The target is aklanonic acid methyl ester cyclase DnrD.

Target sequence: MGTVIENKATVEAFFETLNRGVADGSEQWVGYLSPRIVDHNKVIFGEADEPGAAVDGFRRQLAAFGPTDARDSGMLVQDLIGEGDRVVARLRVVGKHIGSHPRMPAPTGRDCDVEQIWILTVADGVITEIRAVSDRLGMFLQLGWDWPTVG

Starting nanobody, numbered sequentially along the chain: QVQLVESGGGLVQAGGSLRLSCAASGRTDIIRVTGWFRQAPGKEREFVAAIDLGDGSTYYADSVKGRFTISRDNAKNTVYLQMNSLKPEDTAVYYCAARPSSRDVPAEERYAYWGQGTQVTVSS

All structures and binding effects described here are computed predictions, and none has been measured in an experiment.

## Candidate 1: I30W

The binder's I30, in CDR1, rests against A9, A13 and Y32 of the target, and the change I30W puts a large aromatic ring in its place. The candidate ranks far lower than the starting sequence, which stays on as the parent. No reliable binding pose is predicted. The two alanines offer a small nonpolar patch on a helix, where tryptophan is probably too bulky to lie close.

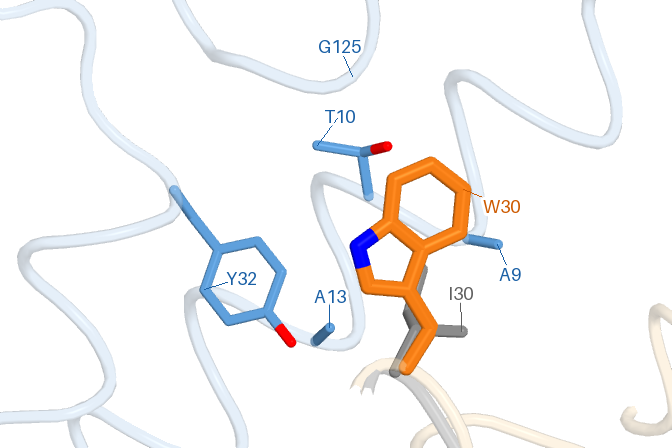
I30W laid onto the parent's pose near target A9, A13 and Y32, with the old side chain gray, the new one orange and target residues blue. Dashes in these pictures mark polar contacts in a single prediction; the discussion ignores those that don't recur across predictions.

## Candidate 2: S101N

In CDR3, S101 touches the target's E12 and forms a hydrogen bond with it. With S101N, the design ranks far lower, and its placement on the target becomes uncertain. Asparagine can also donate hydrogen bonds, but its longer side chain may not meet the glutamate at the distance and angle that serine does.

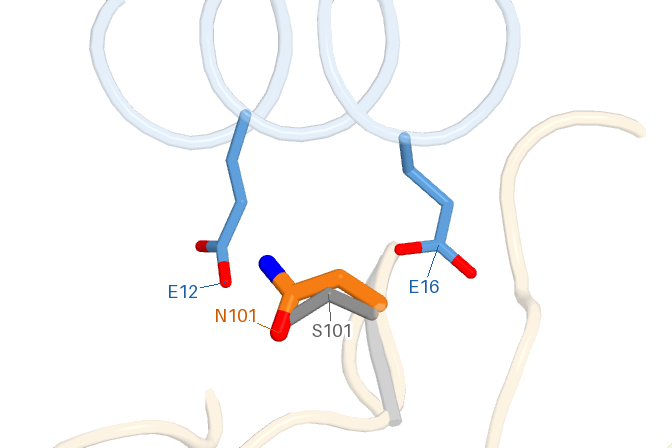
S101N laid onto the parent's pose, beside target E12 and E16.

## Candidate 3: R32Y

R32Y removes a CDR1 arginine that lies against the target's R20, close enough for the positive charges to repel. This candidate ranks well below the parent sequence and has no dependable pose. Any relief from repulsion appears to be outweighed, perhaps because the acidic E16 of the target is also nearby and favors a flexible, positive side chain.

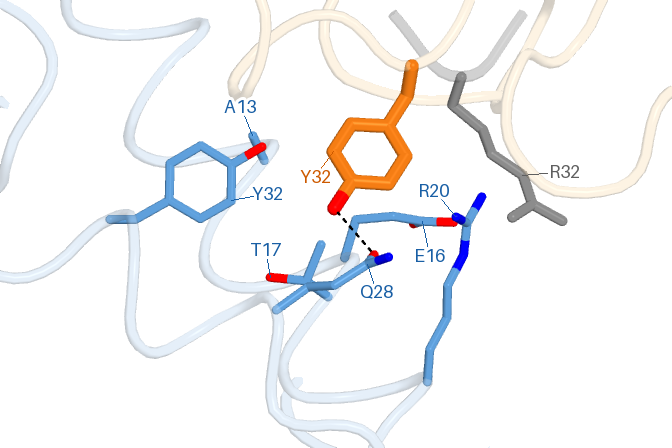
R32Y with target A13, E16, R20 and Y32.

## Candidate 4: S101R

The change S101R replaces the serine bonded to target E12 with a long, positively charged residue. It ranks far lower. A salt bridge to the glutamate is chemically plausible, yet the prediction settles on no clear complex. Charge complementarity probably counts for little if the position has room for only a short side chain.

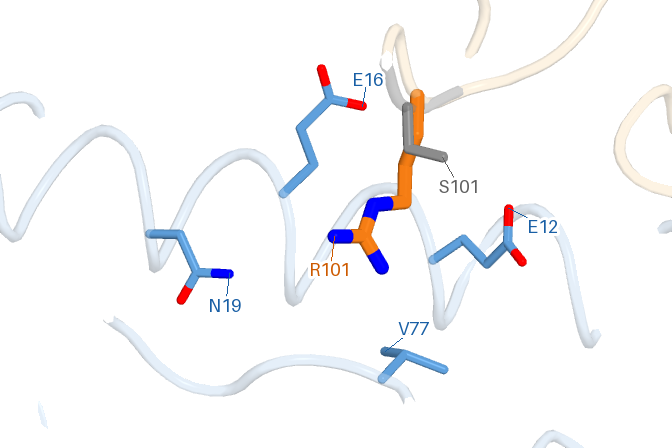
S101R with target E12, E16, N19 and V77.

## Candidate 5: S102D

The neighboring CDR3 residue, S102, only grazes the target's E16. Giving it a negative charge through S102D leaves the candidate ranking much lower, without a trustworthy pose. Repulsion between aspartate and E16 is one possible cause, and the loss of a small, neutral hydroxyl is another.

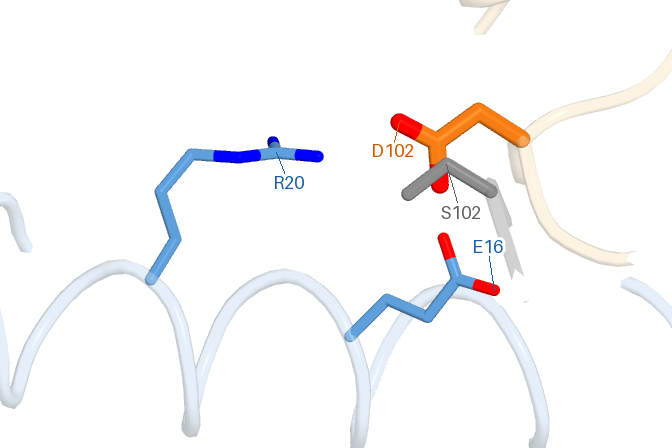
S102D next to target E16 and R20.

## Candidate 6: P100G

P100 of CDR3 sits against A9, E12 and A13 on the target helix, and P100G removes its ring. The design ranks far lower, and no convincing complex emerges. Proline supplies nonpolar surface while restricting the backbone. Glycine does neither, so the change likely both uncovers the alanines and loosens the loop that presents S101.

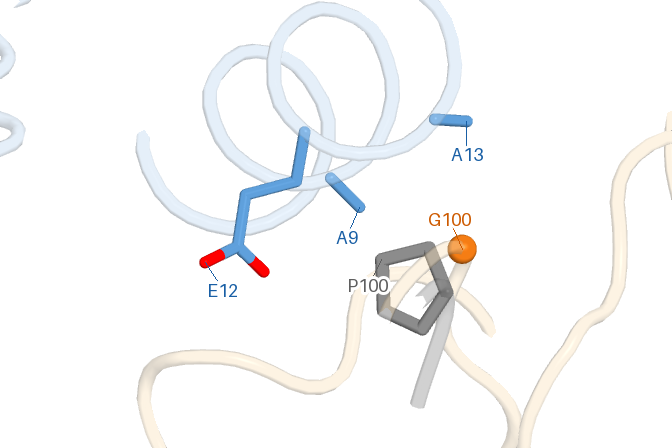
P100G with target A9, E12 and A13.

## Candidate 7: G54S

G54S adds a small side chain in CDR2, where the glycine makes no lasting contact with the target. The candidate ranks lower, though by less than the preceding ones, and its pose is uncertain. The contacts do not explain this result. The loop may rely on a backbone conformation that glycine adopts more easily.

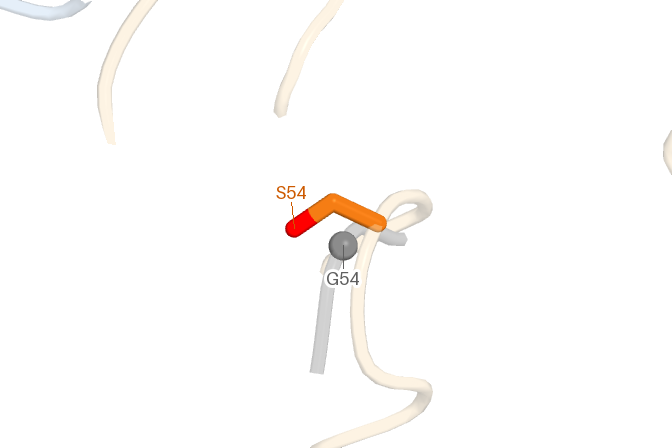
G54S, with no target residue close enough to be drawn.

## Candidate 8: I30S

With I30S, the CDR1 side chain that meets target A9, A13 and Y32 becomes small and polar. This design ranks far below the parent sequence and cannot be placed reliably. Serine probably covers too little of the nonpolar patch. Taken with the tryptophan result, this suggests a need for a hydrophobic side chain of intermediate size.

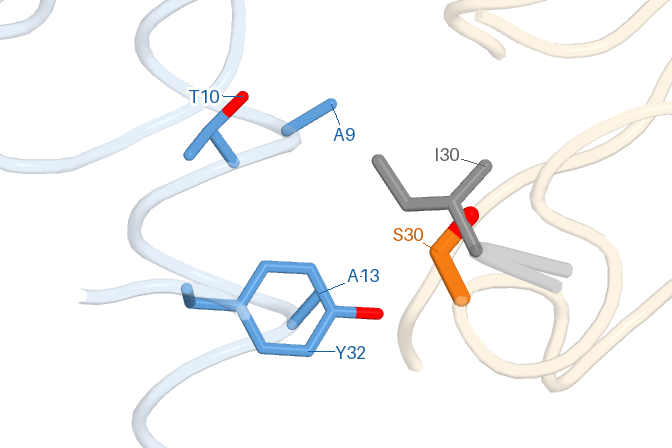
I30S with target A9, T10, A13 and Y32.

## Candidate 9: S102R

S102R brings a positive charge to the CDR3 position that lightly brushes target E16. The candidate ranks far lower, so the starting sequence remains the parent. The modelled complex is again ill defined. Since either charge fares poorly here, a small neutral residue seems to suit this spot near both E16 and R20 of the target, where attraction to one could bring repulsion from the other.

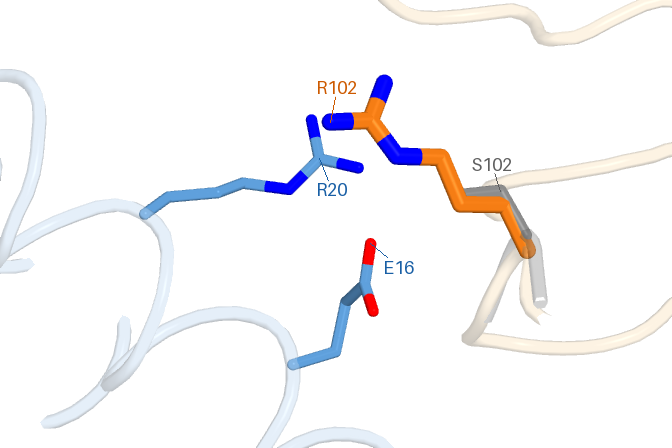
S102R laid onto the parent's pose, near target E16 and R20.

## Candidate 10: Y113F

Y113, at the end of CDR3, leans on the target's A9, and Y113F takes away only its hydroxyl. The candidate ranks higher and becomes the parent sequence. The phenylalanine keeps the contact with A9, while in CDR1 the binder's R27 gains a hydrogen bond to target T10. A purely nonpolar ring may suit this surface better, because a hydroxyl is costly to shield from water when it has no partner.

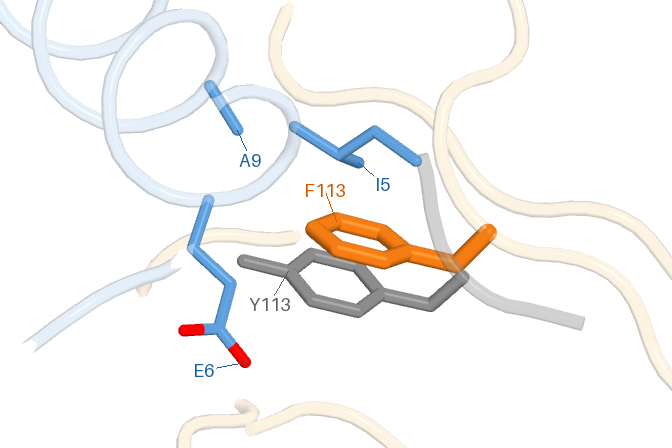
Y113F with target I5, E6 and A9.

## Candidate 11: I30R

In the parent sequence, which now carries Y113F, the binder's I30 contacts target A9 and A13. Introducing I30R makes the design rank much lower, with no well-supported pose. Arginine has a hydrocarbon stem, but it is long and ends in a charge that the alanines cannot satisfy. The result is consistent with a preference for moderate size and nonpolar character.

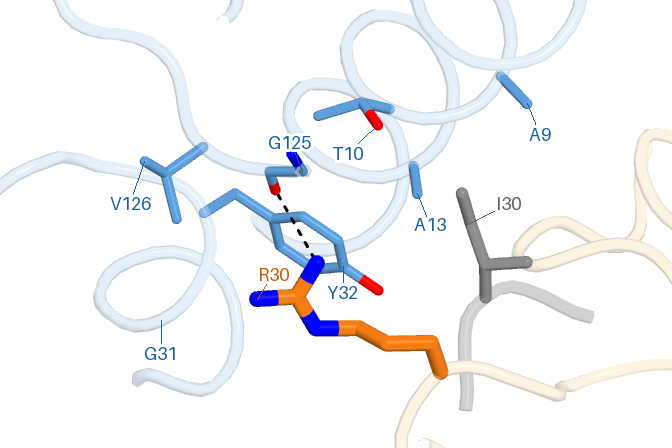
I30R with target A9, T10, A13, Y32 and G125.

## Candidate 12: S101Y

The binder's S101 still hydrogen-bonds to target E12 and, in this parent, also touches E16. S101Y retains a hydroxyl but moves it to the far end of an aromatic ring. The candidate ranks far lower, and its binding mode is unresolved. The ring would probably crowd the helix and carry the hydroxyl past the point where it can reach E12.

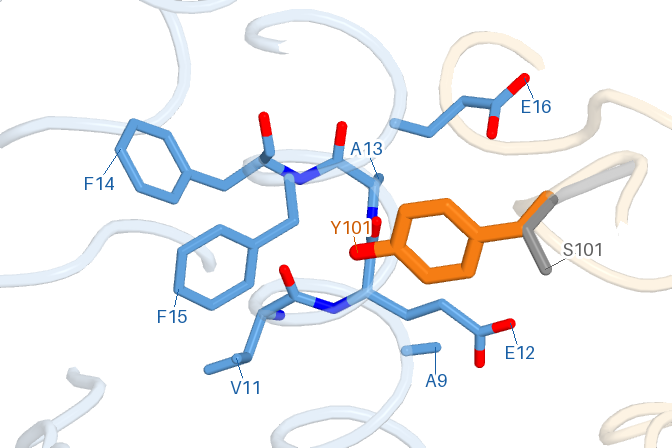
S101Y laid onto the parent's pose, among target A9, E12, A13 and E16.

## Candidate 13: S101N

S101N is now tested alongside Y113F, replacing the serine that contacts target E12 and E16. As it did in the starting sequence, the change ranks far lower and yields no credible pose. Asparagine, arginine and tyrosine can all donate hydrogen bonds and are all larger than serine, which points to size and geometry as the likely constraints.

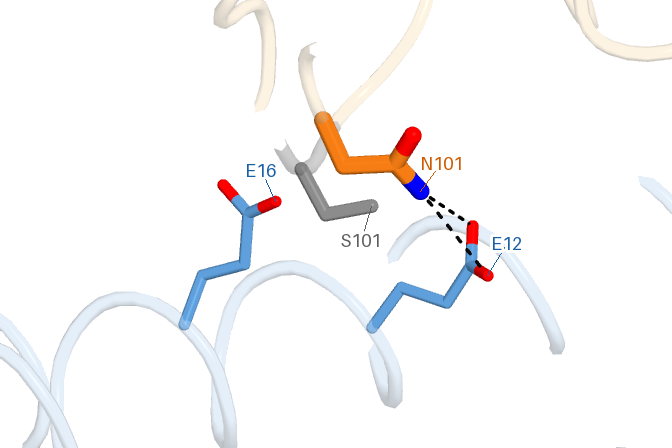
S101N with target E12 and E16.

## Candidate 14: I30L

I30L exchanges the isoleucine lying on target A9 and A13 for its isomer, moving the side-chain branch one carbon farther from the backbone. The candidate ranks far higher, and the parent sequence now carries both I30L and Y113F.

L30 contacts target A9 and T10, and the backbone of the binder's V2 gains a hydrogen bond to target E6. Meanwhile, binder R27 loses its hydrogen bond to T10, and binder R32 loses a salt bridge that it made with E16 in the previous parent. Leucine retains the size and nonpolar character that the other replacements gave up, and its shape probably lets the nanobody settle more comfortably against the helix. That fit appears to matter more than the lost polar contacts.

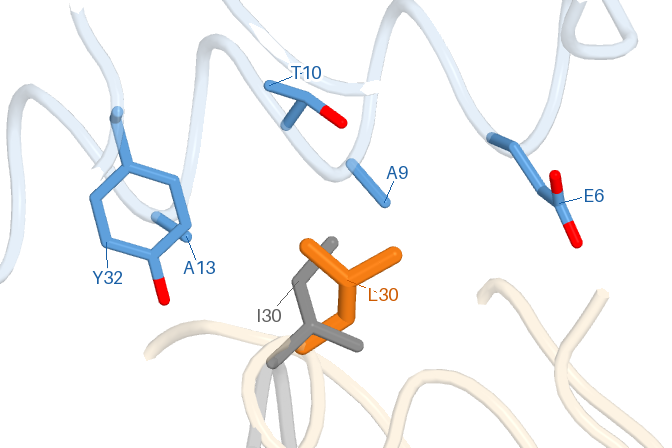
I30L with target E6, A9, T10, A13 and Y32.

## Candidate 15: F113Y

With L30 in place, the binder's F113 lies against both I5 and A9 of the target. F113Y restores the original hydroxyl. The design ranks far lower and loses its well-defined pose, so phenylalanine is retained. This reversal supports the inference that the site favors a nonpolar ring, and it shows that the predicted benefit of L30 depends on having F113 rather than Y113.

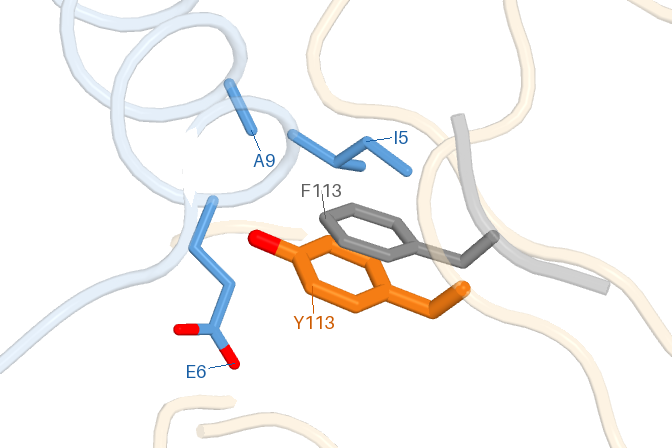
F113Y with target I5, E6 and A9.

## What the predictions favor

The best design carries I30L and Y113F. It ranks far higher than the starting nanobody, and its interface is predicted with confidence.

Final sequence: QVQLVESGGGLVQAGGSLRLSCAASGRTDLIRVTGWFRQAPGKEREFVAAIDLGDGSTYYADSVKGRFTISRDNAKNTVYLQMNSLKPEDTAVYYCAARPSSRDVPAEERYAFWGQGTQVTVSS

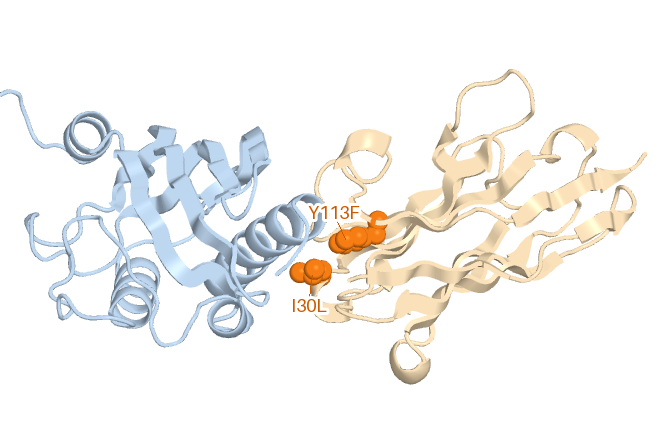
The whole final complex, with the target pale blue, the binder pale orange and the side chains that differ from the start as orange spheres.

The predictions favor close nonpolar contact around the target's A9, supplied by three binder positions. Position 30 does best with leucine, which meets A9 and T10. Position 100 favors proline over glycine against A9, E12 and A13, and position 113 favors phenylalanine against I5 and A9.

Polar contacts surround this patch. The short serines of CDR3 form hydrogen bonds, S101 to target E12 and S102 to target E16 and R20 in the final model, while binder R110 makes a salt bridge with E12. The backbone of binder Q1 and V2 hydrogen-bonds to target E6, binder D29 to target Y32, and binder R27 to the backbone of the target's loop residue G125. Apart from the serines, these binder residues are untested, so their individual importance is unknown.

The changes to avoid, on these predictions, are a bulky, charged or small polar residue at binder position 30, a larger side chain at 101, a charge at 102 and a ring hydroxyl at 113. Binder R32 is preferred to tyrosine despite its closeness to target R20, and G54 to serine despite lying away from the interface. Above all, the modelled surface favors side chains that fit its helix closely, with moderately sized nonpolar groups around A9 and small hydroxyls beside the glutamates.